The target was the crAss001_48 related protein from Aeromonas: MTERKLYQCHKRVHAIPMTRGDYNALRNWELPANENPADEGYLVVYNQDTEAEHISWSPKAVFDEGYTEVENQHLPEWHQRMLLEHKELGARVEALDAALYGGICKDFPAPEKMRLKRQLDAMDAYLKALTARVVAASRALRAEEVL

The starting design was a minibinder of 94 residues: MSFEGLSEEERLEKERERKEEAREERRLERELEELQDEKSVIKKEFRKIEERAEELGISEDLVDKISYGVRKYLRKPMQEVVSMLVKYYIRKPR

A model of the two together, with the target as the first chain:
């Protein structure tokens, strides 16, 4: 019995909006009769600018569910990842704070509430430190530009 | 020498714009520090109240809701200030 195992995606891709019909024309492929050439989607490029580069097509709804456009693409990848980490951590802090102190977790056992409060305190400290790093890295970039 | 006059005037305007930008950036950094300090003070005071809630006759649920409401009120301004600082610093040159 072959079981489908769950996998988590972690790679970044490049993509251009492209209909199914335009993609098949790019590949010099005939469009199957059961597919609509006007279906919206993306040309998706994996491993761009490497020997392992390859392309595929994804329906718009499928692609949009799994991907968002990277912000500040002119910055180095490490800087982009730091900005994303800061945004995501802030959202997680907000969610946990609301759960603990907004009433959602009032039925939780007291030991578990205490562990979650300690977790929130640690996440707050991390967010404060990460905020300082984000501001400092961004300021350093501006200082180089002025020189 | 109209060319030099125009160049000097453009240079002075650029310097004025840079000074205004630096002043706004310092204002935002100060505001972020003040908000972070305010959040820290509020968190400490509510923690003291939580530790003594039963002794003081205060509902812990009420304390939690008020504390959360105040922290939530501060969170959005802090996020906006950080976003503005980052945007100013990493803005693309044109």
């Amino acid at each position: 019995m072959t079981e489908r195992k769950l996998y988590q995606c972690h790679k970044r891709v490049h993509a251009i909006p492209m209909t199914r019909g335009d993609y098949n024309a790019l590949r010099n492929w005939e469009l199957p009769a059961n597919e609509n050439p006007a279906d919206e989607g993306y040309l998706v490029v994996y491993n761009q600018d490497t020997e392992a580069e390859h392309i595929s097509w994804s329906p718009k709804a499928v692609f949009d569910e799994g991907y968002t456009e990277v912000e500040n693409q002119h910055l180095p990848e490490w800087h982009q990842r730091m900005l994303l980490e800061h945004k995501e951590l802030g959202a997680r802090v907000e969610a946990l704070d609301a759960a603990l102190y907004g009433g959602i977790c009032k039925d939780f056992p007291a030991p578990e509430k205490m562990r979650l409060k300690r977790q929130l305190d640690a996440m707050d400290a991390y967010l404060k430190a990460l905020t300082a790093r984000v501001v400092a890295a961004s300021r350093a970039l501006r200082a180089e530009e002025v020189l | 020498m109209s060319f030099e006059g125009l160049s000097e005037e453009e240079r002075l305007e650029k310097e004025r714009e840079r000074k205004e930008e630096a002043r706004e950036e310092r204002r935002l950094e100060r505001e972020l520090e003040e908000l972070q300090d305010e959040k820290s003070v509020i968190k400490k005071e509510f923690r003291k109240i939580e530790e003594r809630a039963e002794e003081l006759g205060i509902s812990e649920d009420l304390v939690d809701k008020i504390s959360y409401g105040v922290r939530k009120y501060l969170r959005k301004p802090m996020q906006e200030v950080v976003s503005m600082l980052v945007k100013y610093y990493i803005r693309k040159p044109r």

The site lay mostly on the target's helices. The binder's first helix supplied salt bridges to the target's acidic D121 and D124 and basic R139 and R142. Its second helix ran from target Y101 and D97 to L83 and S138, and the following loop reached target N72, H74 and L75. All structures and binding outcomes here were computed, and none was checked by experiment.

Round 1 made the edit P93→R near the binder's C terminus, where the proline had only grazed target E145. The variant was predicted to bring no gain and no loss, and it was not kept. R93 sat close to the similarly charged target R142, while binder R91 no longer did, so one unfavorable pairing may simply have replaced another.

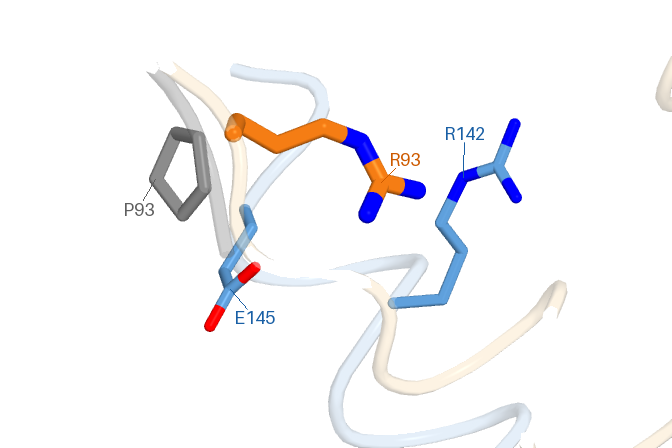
P93→R beside target R142 and E145, with the old side chain gray, the new one orange and target residues blue. In every panel, a dashed line is a polar contact in that particular model; some don't hold up in repeat predictions, and the text doesn't count them.

Round 2 tried E29→K/D64→M/R91→L. Binder E29 had formed a salt bridge with target R139, D64 had rested against target Y101, and R91 had lain near target R142. Predicted binding deteriorated sharply, and the edits were dropped. The variant could not be placed reliably on the target, leaving no contacts to read. A lysine facing an arginine would turn attraction into repulsion, which made E29→K a suspect, although it was never tested alone.

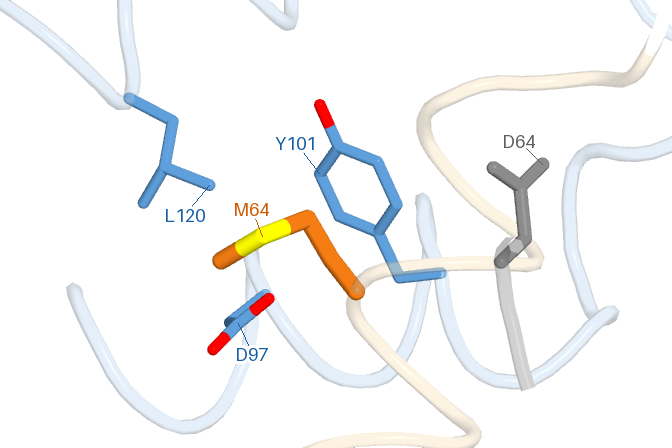
D64→M overlaid on the earlier pose, with target D97, Y101 and L120.

Round 3 introduced Y89→Q at the end of the binder's second helix, where the ring had covered target S138, R139 and R142. So edited, the binder was expected to bind about as strongly, and the starting design remained the running best. Q89 hydrogen-bonded to the backbone of target V134 and touched A137 and S138. Binder E60 and D64 gained salt bridges to target K117, while binder V86 left target L83. These gains and losses plausibly balanced.

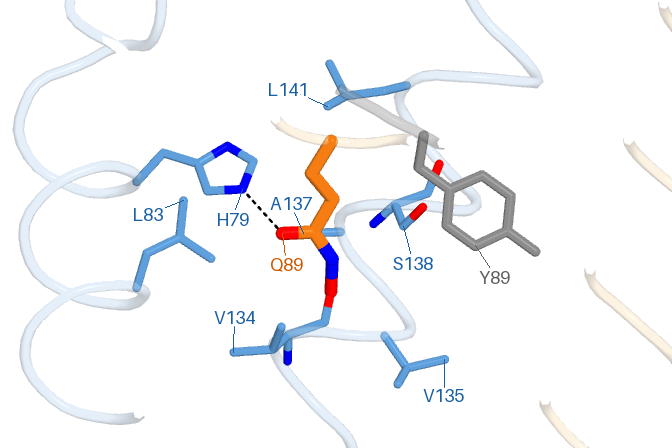
Y89→Q with target residues including V134, A137 and S138.

Round 4 combined D64→E/K65→E/R75→S in the second helix. D64 had contacted target Y101, K65 had brushed it, and R75 had lain against target E94 while pairing with D97. Modelled binding came out much weaker than for the running best, and the variant was set aside. No dependable bound arrangement emerged. Removing two positive charges and adding a negative one probably suited this acidic stretch of the target poorly.

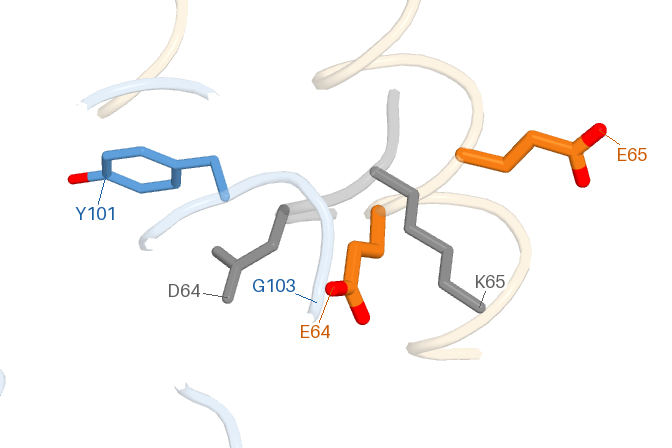
D64→E/K65→E overlaid on the earlier pose, with target Y101 and G103.

Round 5 tested R71→L/V86→Y/Y88→F. Binder R71 had bridged to target D97 and leaned on Y101, V86 had touched target L83, and Y88 had skimmed target R142. The variant was one to drop, predicted to bind far worse. Its position on the target was uncertain. The loss of a salt bridge or crowding by the larger side chain at 86 could each have contributed.

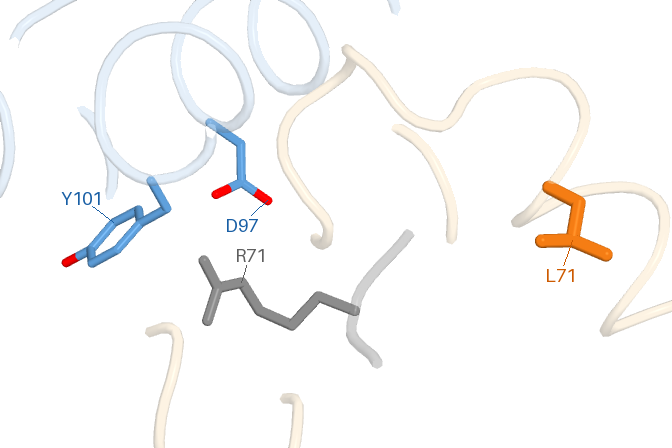
R71→L overlaid on the earlier pose, with target D97 and Y101.

Round 6 made the single edit L85→V, at a second-helix residue in marginal contact with target V135. Computed binding deteriorated greatly, so leucine stayed. There was no trustworthy model of the complex, and so slight an original contact did not explain the fall. Valine is shorter than leucine and less favorable in helices, so the binder's own packing may have suffered.

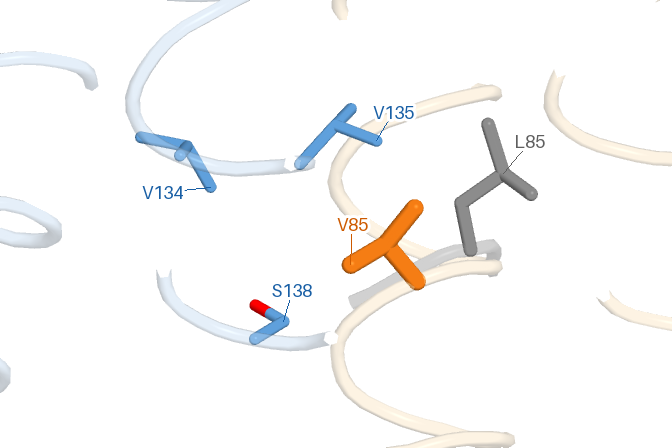
L85→V with target V134, V135 and S138.

Round 7 applied R47→E/D64→F/Y68→R. Binder R47 had paired with target D121, D64 had touched target Y101, and Y68 had spread across target D97, A98, Y101 and G102. The edited binder was expected to bind less strongly and was discarded. E47 made no lasting contact, F64 met target K117, and R68 formed a salt bridge with target D97 while still touching Y101. The new bridge apparently did not repay the losses, which also included binder V86's contact with target L83.

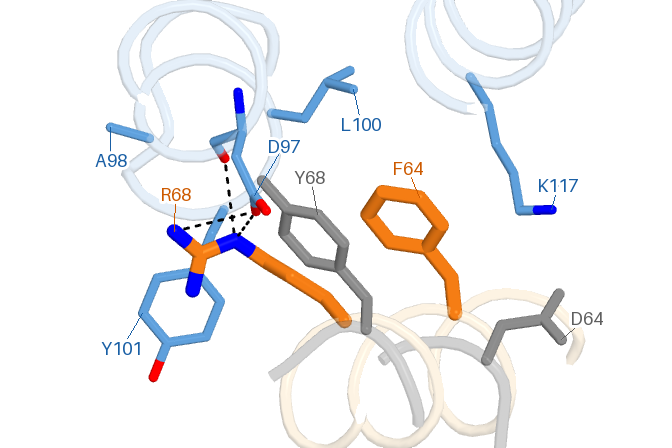
Y68→R/D64→F with target D97, Y101 and K117, the old binder overlaid on the new pose.

Round 8 paired R71→M/V86→T, again replacing the arginine that met target D97 and Y101 and the valine against target L83. Predicted binding came out far weaker than for the running best, and neither edit was kept. The binder had no well-defined placement. Methionine cannot form a salt bridge, and threonine brings a hydroxyl to a hydrophobic contact. Either could have mattered, since these positions changed together both here and in round 5.

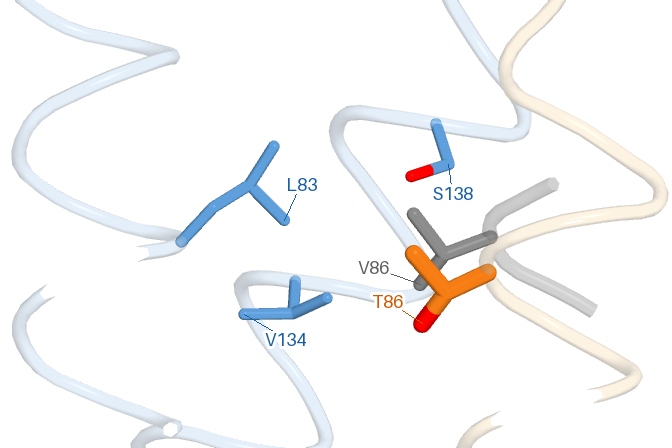
V86→T with target L83, V134 and S138.

Round 9 made Q79→M in the second helix, where the glutamine had only just reached target E94. The variant was a keeper, predicted to bind better, and it became the running best. M79 settled against target H86, as did binder V82. Binder Y68 gained a hydrogen bond to target E94 and R75 reached target V93, although binder K43 lost its bridge to target D124. Methionine is flexible and nonpolar, and it probably fitted a surface that the polar glutamine had left unused.

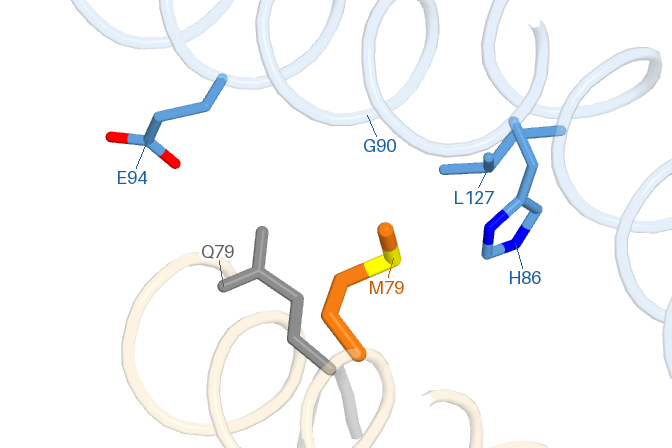
Q79→M with target H86, G90, E94 and L127.

Round 10 added E25→D/K39→N/I90→F to that design. Binder E25 had grazed target R139, and K39 had paired with target D124. I90 had nestled among target N72, L75 and S138, with a backbone hydrogen bond to H74. Modelled binding deteriorated severely, and the edits were rejected. No reliable complex was obtained, but a lost salt bridge and a bulky ring forced against the target's loop were both plausible causes.

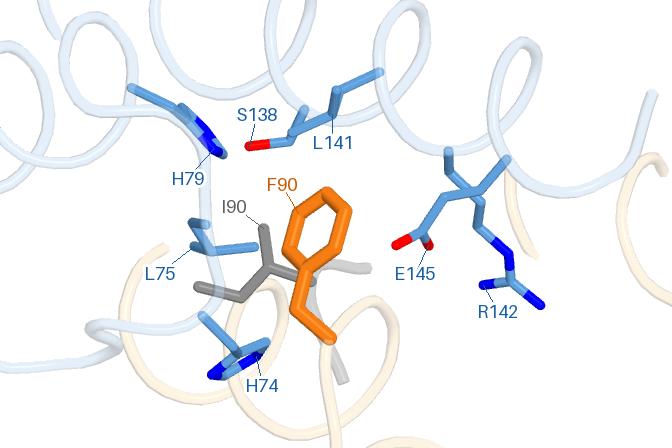
I90→F with target residues including H74, L75, S138 and L141.

Round 11 tried D64→Q/K65→F/Y89→S. Binder D64 had rested on target Y101, and K65 had shared a hydrogen bond with it, backbone to backbone. Y89 had covered target S138, R139 and R142 and hydrogen-bonded to R139. With these edits the binder was expected to bind less strongly, so the running best stood. Q64 still met Y101, F65 hardly reached it, and S89 retained only S138. Binder Y68 also lost its hydrogen bond to target E94, suggesting that both ends of the helix had loosened.

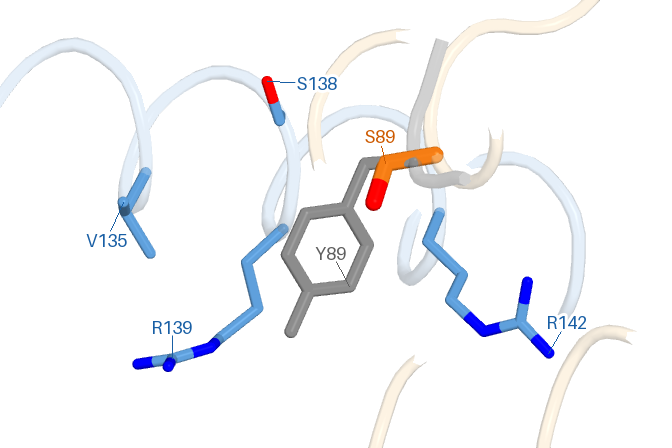
Y89→S with target V135, S138, R139 and R142.

Round 12 isolated Y89→S, removing the same ring from target S138, R139 and R142. Computed binding came out weaker than for the running best, and the variant was dropped. S89 touched S138 and hydrogen-bonded to its backbone but reached neither arginine, while binder E25 gained a bridge to R142. In this setting serine seemed too small to replace the lost contacts, whereas the longer glutamine of round 3 had found alternatives.

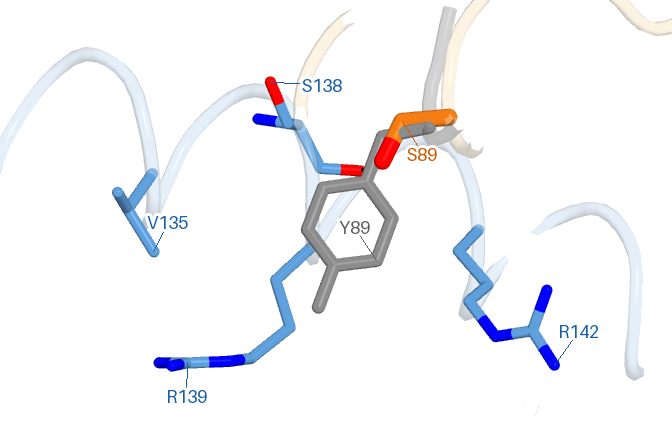
Y89→S as a single edit, with target V135, S138, R139 and R142.

Round 13 made E15→I/E25→A in the first helix. E15 had made no persistent contact with the target, and E25 had brushed target R139. This variant was a keeper, with better predicted binding, and both edits entered the running best. Neither new side chain held steadily to the target. Binder R71 lost its contact with target Y101, and Y89 its hydrogen bond to target R139, so the contacts did not explain the gain. Alanine's preference for helices may have helped, but the two edits were never separated.

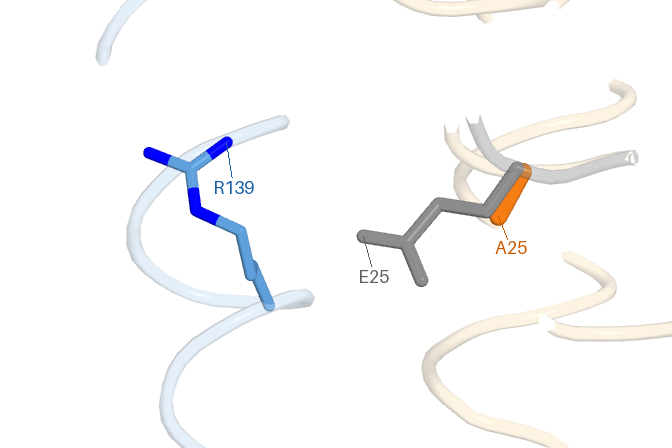
E25→A with target R139.

Round 14 combined F3→L/L85→I/Y89→S. Binder F3 had no regular partner on the target, L85 had skimmed target V135, and Y89 had lain across target S138, R139 and R142. Predicted binding improved, and all three edits were carried forward. L3 remained without a partner, and I85 lightly touched target V135, S138 and R142. This time S89 met both S138 and R142 and hydrogen-bonded to the arginine. In the first helix, R18 paired with target E145, A25 met R142 and E29 met V135, although binder I90 lost its S138 contact and its hydrogen bond to target H74. Removing the ring may have let the first helix close in once A25 or I85 was present, but no single edit could take the credit.

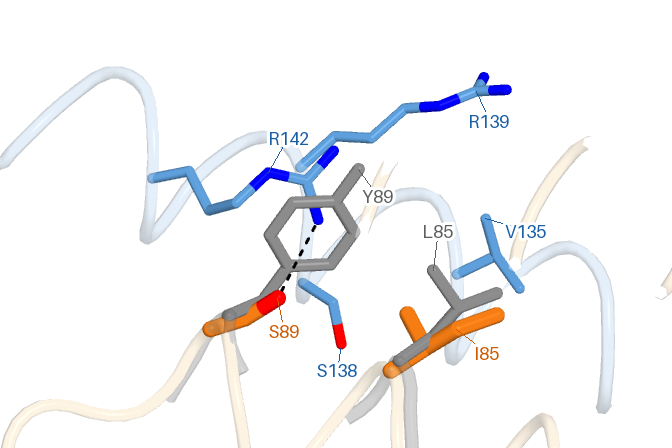
Y89→S/L85→I with target V135, S138, R139 and R142.

Round 15 tested A22→I/I90→T. Binder A22 had been in faint contact with target R142, and I90 had sat against target N72, H74 and L75. The edited binder was expected to bind far less strongly and was not kept. Its bound position could not be established. Threonine may have been too small and polar for the loop contact, or isoleucine too bulky beside R142.

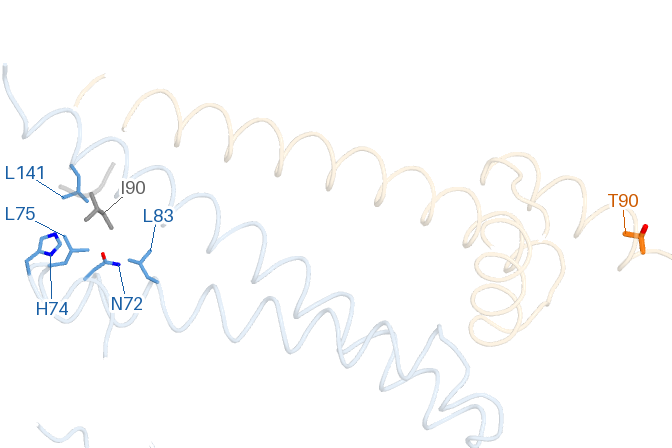
I90→T overlaid on the earlier pose, with target residues including N72, H74 and L75.

Round 16 applied D61→Q/K65→L/R71→E. Binder D61 had grazed target K106, K65 had brushed target Y101 and G102, and R71 had bridged to target D97 while lying against Y101. Modelled binding came out weaker than for the running best, and the edits were dropped. E71 still touched D97 but placed a negative charge near both it and target D124, and binder Y68 lost its hydrogen bond to target E94. Repulsion was the likeliest cause, though the other edits may have contributed.

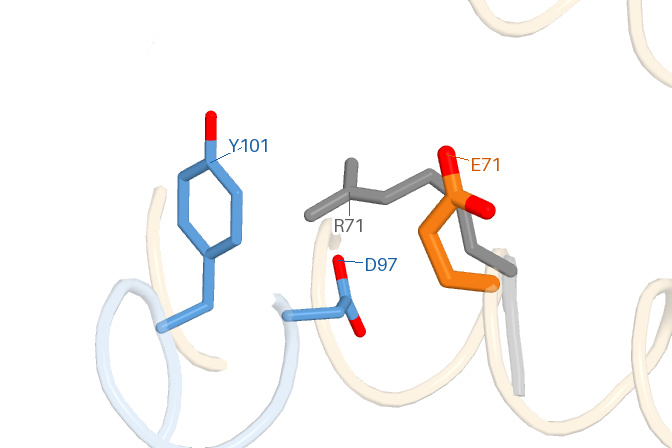
R71→E with target D97 and Y101.

The overall best was the round 14 design, which carried F3→L/E15→I/E25→A/Q79→M/L85→I/Y89→S. It had a confidently modelled interface and was predicted to bind far better than the start. Its sequence was: MSLEGLSEEERLEKIRERKEEAREARRLERELEELQDEKSVIKKEFRKIEERAEELGISEDLVDKISYGVRKYLRKPMMEVVSMIVKYSIRKPR

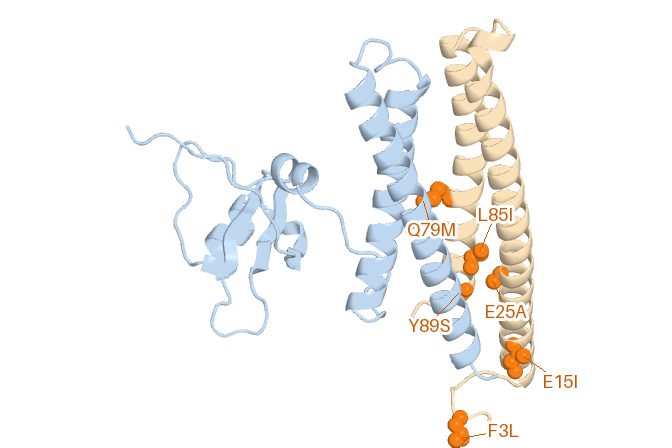
The final complex, with the target pale blue, the binder pale orange and side chains that differ from the start as orange spheres.

Taken together, the predictions favored a binder that matched the target's charges and placed nonpolar side chains between the charged patches. Binder R71 and R75 served the acidic patch of target E94 and D97, and K39 and K43 paired with target D124 and D121. Binder E29 answered target R139 and R142, and R18 met target E145. The favored packing used an aromatic Y68 beside target A98 and Y101, M79 against target H86, G90 and L127, V86 on target L83, and I90 against the target's N72 to L75 loop. Methionine at 79 was the only gain traced to a single edit.

Near target R142, the predictions favored small residues at binder positions 25 and 89 in a design that also had isoleucine at 85, whereas serine at 89 was a loss on its own. They disfavored valine at 85 and every combination that removed R71, replaced I90 with a bulkier or more polar residue, or reversed the charge of a salt-bridging residue, though those combinations could not fix the blame on any one position.